Target, an HTH cro/C1-type domain-containing protein: MQIRPIHTDQDYRAALKQVSVLFDNEPEPGTPEGDYFDVMITLIEAYEARQFPVDLPNPIEAIKFRMEQSGLSAADLAPAIGRTNRVYEVLNGKRALTLPMIWKLHQLFGIPAQSLIKPGKSV

Starting antibody Fv: VH: EVQLLESGGGLVQPGGSLRLSCAASGFISDQDLLSWVRQAPGKGLEWVSSILVSSGRTYYADSVKGRFTISRDNSKNTLYLQMNSLRAEDTAVYYCARLDLDDSSDDKDPHVWGQGTTVTVSS VL: QAVLTQPASLSASPGASASLTCTLRSGLSIGLLTVYWYQQKPGSPPQYLLRYMTDSDKQQGSGVPSRFSGSKDASANAGILLISGLQSEDEADYYCMILYNAEEVFGGGTKLTVL

Folding the sequences together gives this model.
């Protein structure tokens, strides 16, 4: 069993192919084959994190994402943001989120506050 | 000023059903969360269910999901809790409550509670 | 799951101060959540006392004496209800609550005895 750094896409695809053989019959932890599997998975995950980073969405996109995932309407957001026209102003980028709105969105819908503190699209 | 009065409690056998009512006087707004909270004899407060006035979206504690249904009749300003498949552990005083979610309002009593109605589930 | 933990009981003398803690367990930060406080006397429903988010975002309930106040201890991840100048009428059960994912999460309550 060979352990090599993963520097290129070719290395990555080769590593995926090597571990895929073990996927249906995963080796026992603590054996030489199990240690090889664990190390290869760690290397693959590190390469994926470098090559395919996930950017945090802007605050409006974070709200819209939660709305889609949970089937939320503008009426659902009203207790956090205000009357429905204000909700649409926020979603359209015409009104900035305030700290009280961010806290209420976090409390009512579980949206991570980190995702909401970034500046919105407004000038 | 909001005032709440529960009714419909009583003695019921395990597996039975009961419908609680909560008559509200005063103004209920789109910024309100209406809830049922129960307290078993000698125990603390346990949230049961809520309805968001702005959208009608409902929420349930895991202990009552599939057995209890919260609903609201806007024309009568009345909140309901339909309780089915009752168990001994559902024995409690059931409070109706209104939480004003608008932290910027002049409401000095944002969380109003009724006097409670007693449900006893016993053979 | 969000869990609020309160001591089961607390005793203090008339005229002293009592500090009631409400500790949030679950990886959430109390600093991002409004803490609500309630008093309950035997045979009565809970009564709203106050809410605290920050020193600039807090609210005292109607008729609640100024000797009741809210705060937070960030290092303990806890909400705090301070009752100063304790009076015999303050003997009651005290509950904290947070709202998270639209669920009302109550602490287990603290029985305050004034001796």
């Amino acid at each position: 069993m060979q352990i090599r750094p993963i520097h290129t896409d070719q290395d990555y695809r080769a590593a995926l192919k090597q571990v895929s053989v073990l996927f249906d019959n995963e080796p026992e932890p603590g054996t030489p084959e199990g240690d090889y599997f664990d190390v290869m998975i760690t290397l693959i995950e590190a390469y994926e994190a470098r090559q395919f980073p996930v950017d945090l969405p802007n605050p409006i996109e974070a709200i819209k994402f939660r709305m889609e995932q949970s089937g939320l309407s503008a009426a659902d957001l009203a207790p956090a943001i205000g009357r429905t026209n204000r909700v649409y102003e926020v979603l359209n980028g015409k009104r900035a989120l305030t700290l009280p709105m961010i806290w209420k969105l976090h409390q009512l819908f579980g949206i991570p506050a980190q995702s909401l503190i970034k500046p919105g699209k407004s000038v | 000023e909001v005032q709440l009065l529960e009714s419909g409690g009583g003695l019921v056998q395990p597996g039975g059903s009961l419908r609680l009512s909560c008559a509200a006087s005063g103004f209920i707004s789109d910024q309100d969360l209406l809830s049922w909270v129960r307290q078993a004899p000698g125990k603390g407060l346990e949230w049961v269910s809520s309805i968001l006035v702005s959208s009608g979206r409902t929420y349930y504690a895991d202990s009552v999901k599939g057995r209890f249904t919260i609903s609201r009749d806007n024309s009568k300003n009345t909140l309901y809790l339909q309780m089915n498949s009752l168990r001994a552990e559902d024995t409690a005083v059931y409070y109706c409550a209104r939480l004003d979610l608008d932290d910027s309002s002049d409401d000095k009593d944002p969380h109003v509670w009724g006097q409670g109605t007693t449900v006893t589930v016993s053979s | 799951q969000a869990v609020l933990t309160q001591p089961a009981s607390l005793s203090a003398s008339p005229g002293a101060s009592a500090s009631l803690t409400c500790t949030l367990r679950s990886g959430l930060s109390i600093g991002l959540l409004t803490v609500y406080w309630y008093q309950q006397k035997p045979g009565s429903p809970p009564q709203y006392l106050l809410r605290y988010m920050t020193d600039s975002d807090k609210q005292q309930g109607s008729g609640v004496p100024s000797r009741f106040s809210g705060s937070k201890d960030a290092s303990a991840n806890a909400g705090i209800l301070l009752i100063s100048g304790l009076q015999s009428e303050d003997e009651a059960d005290y509950y904290c609550m947070i709202l998270y994912n639209a669920e009302e999460v109550f602490g287990g309550g603290t029985k305050l005895t004034v001796l």

Binder residues are marked HC (heavy chain) or LC (light chain), and unmarked residue numbers belong to the target. Numbering is sequential along each chain. All structures and outcomes were computed, so every effect on binding is a prediction.

The site was largely helical. HC CDR2 lay against Gly71, Leu72, Ala75, Asp76 and Pro79, while HC CDR3 reached Pro79, Lys104 and Leu108. The LC loops covered Trp103, His106, Gln107, Leu108, Gly110 and Ala113.

With valine in place of HC Pro110, predicted binding held. Neither residue made steady contact with the target from this CDR3 position, which probably explained the tolerance. The starting design remained the running best.

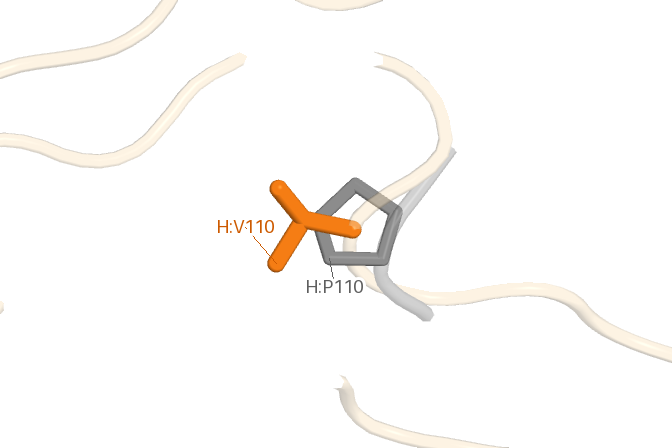
Valine in place of HC Pro110, with the old side chain gray and the new one orange; target residues, blue in close-ups, are too distant to appear here. These views use one predicted model apiece and draw its polar contacts as dashes; some don't hold up in repeat predictions, and the text doesn't count them.

Bearing tyrosine in place of LC Leu33, the binder was predicted to bind more strongly. The CDR1 leucine had only grazed His106 and Gln107, whereas tyrosine packed against both and hydrogen-bonded to His106. Its longer, hydroxyl-tipped side chain apparently suited this polar patch. LC Leu32 also gained contacts with these residues and HC Leu52 met Phe109, although LC Tyr100 lost its packing on His106 and Gly110. The mutation was carried forward.

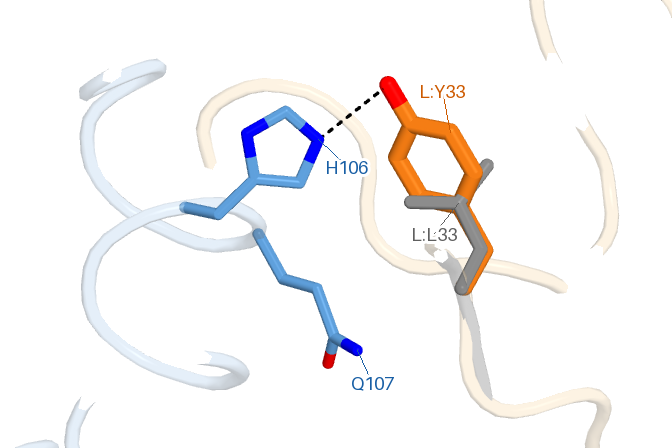
Tyrosine in place of LC Leu33, beside target His106 and Gln107.

The next design combined leucine in place of HC Arg57 with asparagine in place of LC Thr34, and modelling indicated a much weaker interface. The arginine had formed a salt bridge with Asp76, packed against Leu72 and hydrogen-bonded to the Gly71 backbone, while the threonine had bonded to Gln107. The variant could not be placed reliably. Leucine cannot supply those polar bonds, but the two effects were not separable, and neither mutation was kept.

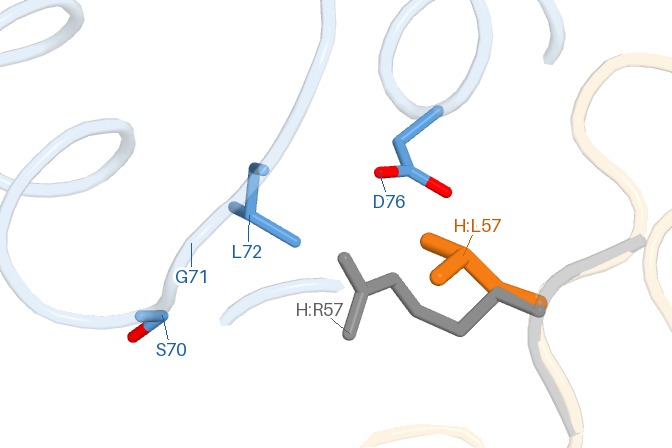
Leucine in place of HC Arg57, with target Ser70, Gly71, Leu72 and Asp76.

In the variant with tyrosine in place of HC Ser55, predicted recognition of the target was far poorer. This CDR2 serine had nestled against Ala75 and Asp76, hydrogen-bonding to the latter. No dependable binding mode emerged with tyrosine, suggesting that the ring was too large for such a close approach. Serine was retained.

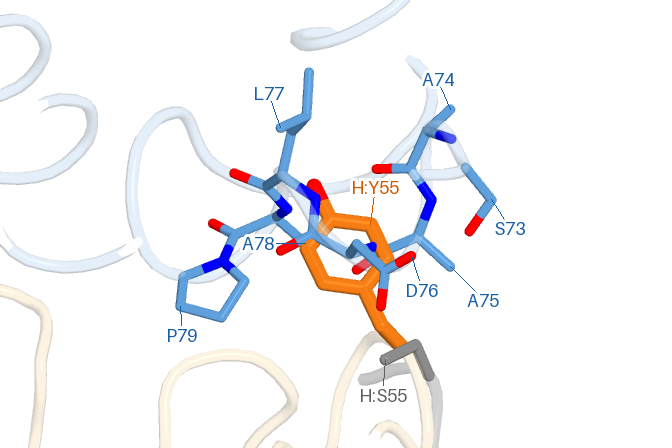
Tyrosine in place of HC Ser55, with the target segment from Ser73 to Pro79.

Phenylalanine in place of HC Leu101 was flagged as probably tighter than the running best. The CDR3 leucine had rested on Pro79, Lys104 and Leu108. Phenylalanine packed against Pro79 and Leu108, and its backbone hydrogen-bonded to Lys104. The broader ring plausibly covered this nonpolar surface more fully. Elsewhere, HC Gln31 met Gly82, HC Leu52 met Asp76, and a backbone hydrogen bond to Gln107 was gained by LC Thr34 and lost by LC Leu32. This design became the running best.

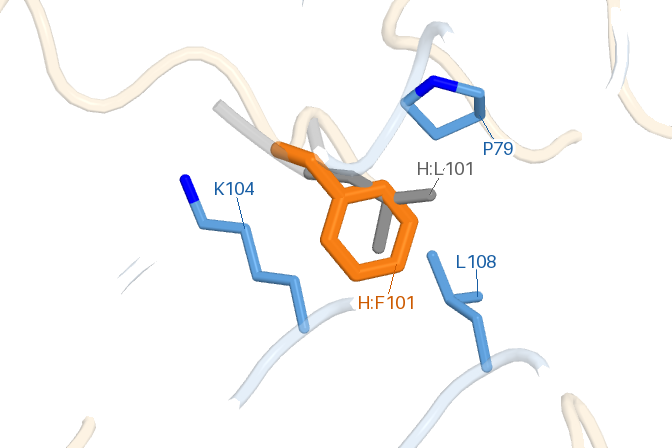
Phenylalanine in place of HC Leu101, among target Pro79, Lys104 and Leu108.

With histidine in place of HC Ser55 and asparagine in place of LC Leu32, computed binding worsened sharply. The serine had bonded to Asp76 and the leucine had leaned on His106, but the new contacts could not be assigned with confidence. Crowding at the first position, loss of nonpolar packing at the second, or both could have been responsible. The pair was dropped.

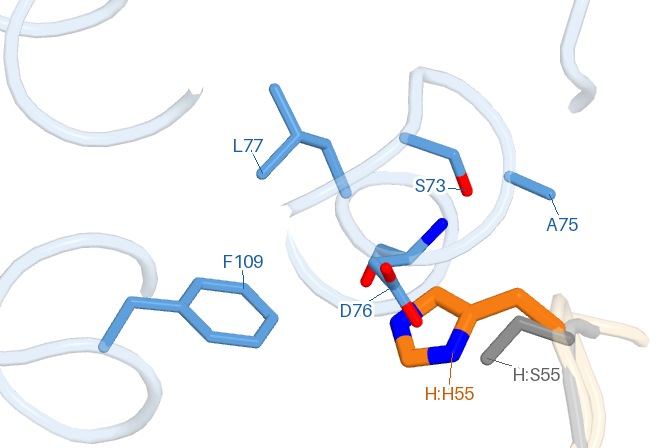
Histidine in place of HC Ser55, near target Ala75, Asp76 and Phe109.

Carrying leucine in place of HC Gln31, the binder was expected to bind with about unchanged strength. The CDR1 glutamine had packed against Pro79 and Gly82 and hydrogen-bonded to the Pro79 backbone. Leucine gave up the bond but kept the packing and extended it to Ala78, which may have compensated. The running best kept glutamine.

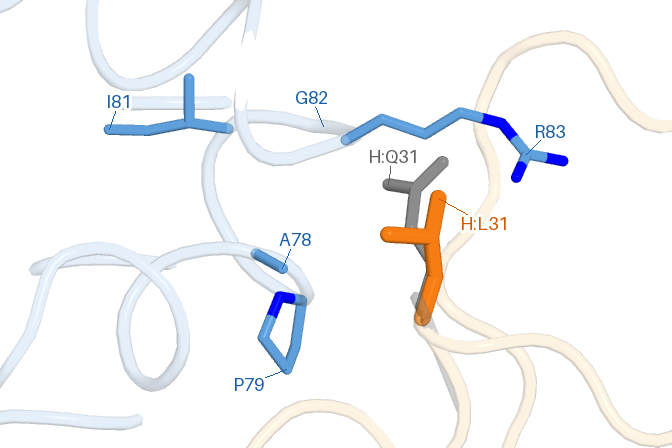
Leucine in place of HC Gln31, facing target Ala78, Pro79 and Gly82.

Arginine in place of LC Asn101 greatly weakened the modelled interface. This CDR3 asparagine had paired backbone to backbone with Gln107 and hydrogen-bonded to the Gly110 backbone. The variant had no trustworthy orientation on the target. A long, charged side chain probably could not reproduce the short-range fit of the amide, and the mutation was set aside.

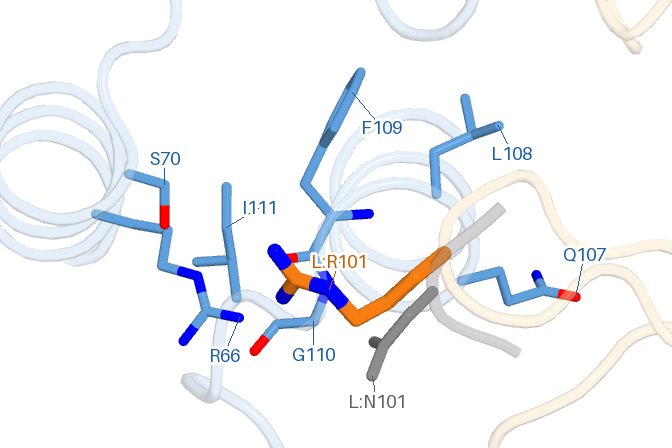
Arginine in place of LC Asn101, with target Arg66, Ser70 and Gln107 through Ile111.

In the design with lysine in place of HC Ser55, predicted recognition was much poorer. Lysine might in principle have paired with Asp76, the serine's hydrogen-bond partner, yet no convincing complex was obtained. As with tyrosine, the likely obstacle was size, which a complementary charge did not offset. Serine again stayed.

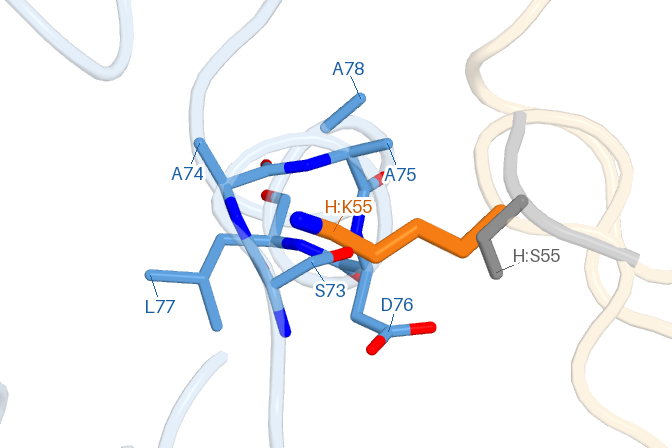
Lysine in place of HC Ser55, with the target segment from Ser73 to Ala78.

Glutamate in place of HC Gln31 was predicted to be looser than the running best. It still lay against Gly82 but lost both the packing and the hydrogen bond at Pro79. Although similar in shape to glutamine, a charged glutamate cannot donate to a backbone carbonyl and is costly to bury, which may have kept it off the proline. It was not adopted.

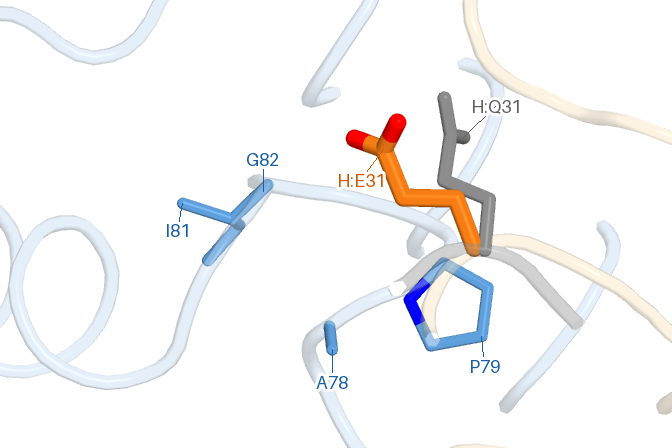
Glutamate in place of HC Gln31, near target Ala78, Pro79, Ile81 and Gly82.

With alanine in place of HC Ser54, predicted binding held steady. The serine had hydrogen-bonded to the Ala75 backbone, whereas alanine only brushed Ala75 and Ala78. That bond therefore seemed to contribute little, at least when the replacement was small. The running best was unchanged.

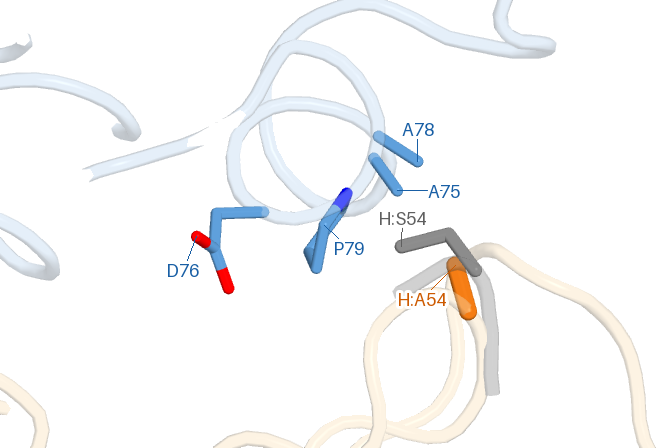
Alanine in place of HC Ser54, beside target Ala75, Asp76, Ala78 and Pro79.

Bearing asparagine in place of HC Gln31, the binder was computed to bind less strongly. Asparagine preserved the amide but, being one methylene shorter, made only glancing contact with Ala78, Pro79 and Gly82, without glutamine's hydrogen bond. Taken with the leucine and glutamate designs, this suggested that packing on Pro79 mattered more than the amide itself. Glutamine was retained.

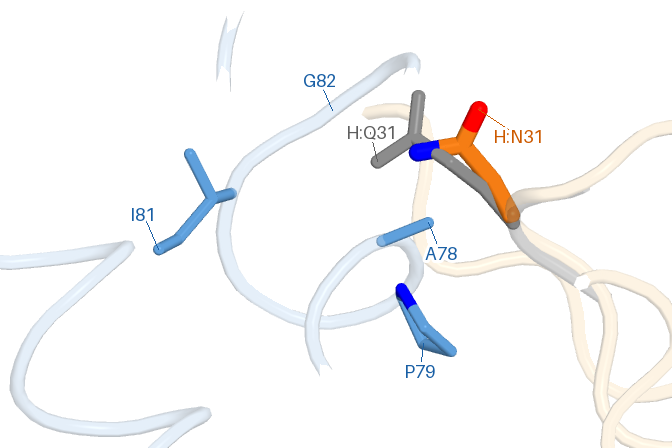
Asparagine in place of HC Gln31, with target Ala78, Pro79, Ile81 and Gly82.

Asparagine in place of HC Ser54, together with leucine in place of HC Phe101, severely weakened the modelled interface. The serine had bonded to Ala75 and the phenylalanine had covered Pro79 and Leu108; the variant's placement was too uncertain to describe. Leucine had earlier been less favorable but compatible with a defined complex, so the larger residue at HC position 54 may have added to the loss, although it was not examined alone. Neither mutation was kept.

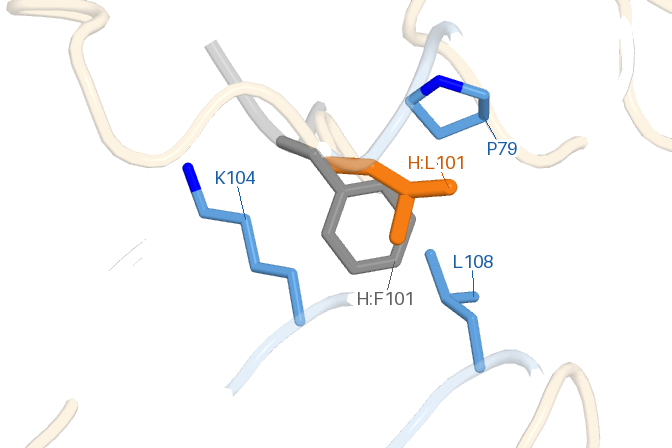
Leucine in place of HC Phe101, among target Pro79, Lys104 and Leu108.

In the variant with asparagine in place of HC Arg57, computed recognition was far poorer. Asparagine merely skimmed Leu72, and both the Asp76 salt bridge and the Gly71 hydrogen bond disappeared. The binder also shifted, with HC Gln31 losing its bond to Pro79 and HC Leu52 leaving Asp76 and Phe109. Arginine's reach and charge thus appeared to anchor this side of the interface, and it was retained.

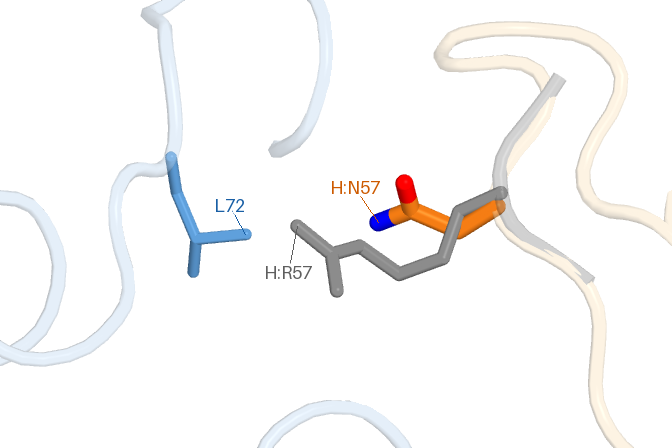
Asparagine in place of HC Arg57, with target Leu72.

A design with glutamate in place of HC Ser104 and isoleucine in place of LC Leu99 was flagged as probably tighter than the running best. The serine had made no lasting contact, while glutamate came just within reach of Arg86, without a salt bridge. The leucine had scarcely met Gln107, while isoleucine packed against Gln107 and Leu108. Meanwhile, HC Leu52 lost contact with Phe109, as did LC Thr54 and LC Asp57 with Trp103. Closer packing, charge attraction or both may have helped, and the mutations were carried forward together.

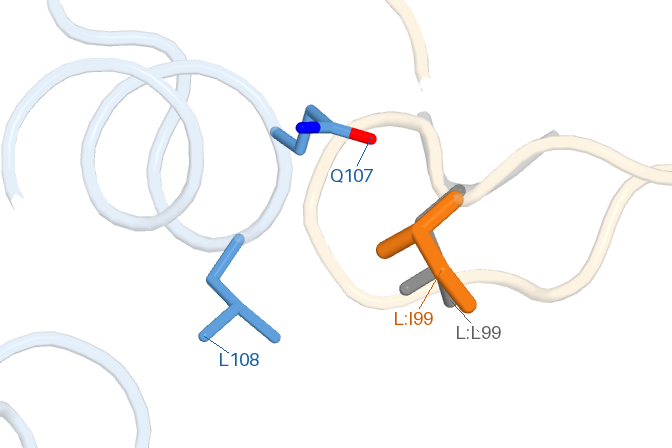
Isoleucine in place of LC Leu99, beside target Gln107 and Leu108.

With tyrosine in place of HC Gln31, predicted binding stayed about the same. Tyrosine lacked glutamine's hydrogen bond but still lay against Pro79 and Gly82, consistent with packing being the main requirement here. The mutation was not adopted.

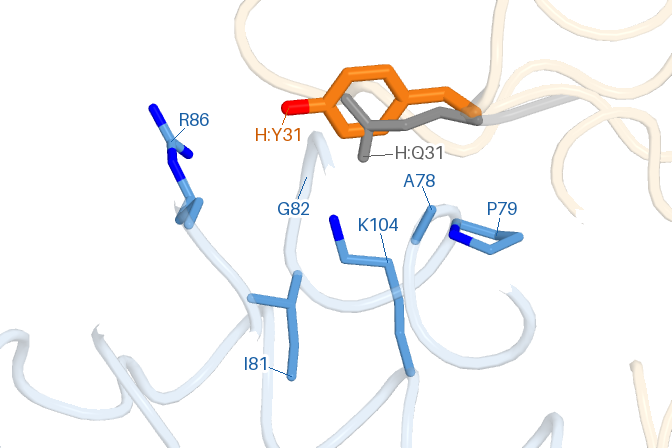
Tyrosine in place of HC Gln31, with target residues including Pro79, Gly82, Arg86 and Lys104.

The best design overall differed from the start by HC Phe101, HC Glu104, LC Tyr33 and LC Ile99. It was predicted to bind far better than the starting design, and its interface was modelled with moderate confidence.

Final design: VH: EVQLLESGGGLVQPGGSLRLSCAASGFISDQDLLSWVRQAPGKGLEWVSSILVSSGRTYYADSVKGRFTISRDNSKNTLYLQMNSLRAEDTAVYYCARLDFDDESDDKDPHVWGQGTTVTVSS VL: QAVLTQPASLSASPGASASLTCTLRSGLSIGLYTVYWYQQKPGSPPQYLLRYMTDSDKQQGSGVPSRFSGSKDASANAGILLISGLQSEDEADYYCMIIYNAEEVFGGGTKLTVL

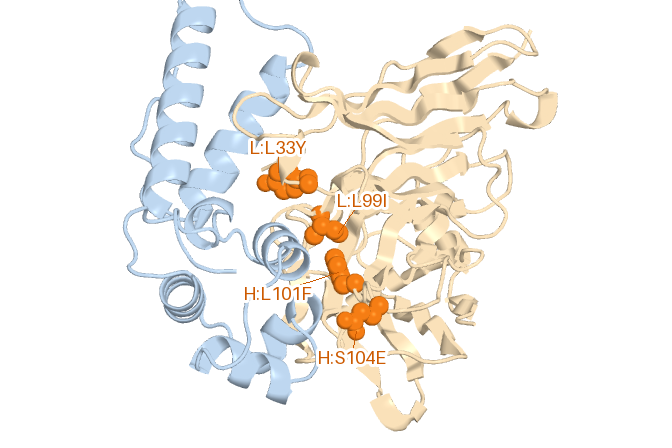
The final complex, with the target pale blue, the binder pale orange and side chains that differ from the start as orange spheres.

The predictions favored a binder that engaged Asp76 with a long, positive arginine at HC position 57 and a small, hydrogen-bonding serine at HC position 55. On the nonpolar surface of Pro79 and Leu108, they preferred an aromatic ring to leucine at HC position 101. At His106 and Gln107, they preferred tyrosine at LC position 33, which offered both packing and a hydrogen bond. LC Asn101 fitted closely against the target backbone, supported by backbone bonds from LC Thr34 and LC Ala102, while HC Asp103, which was never varied, paired with Lys104. LC Ile99 and HC Glu104 were favored as a pair. HC position 31 accepted glutamine, leucine or tyrosine, all of which packed on Pro79, and HC position 54 accepted serine or alanine. The same predictions argued against bulky residues at HC position 55, loss of HC Arg57, arginine at LC position 101, and glutamate or asparagine at HC position 31.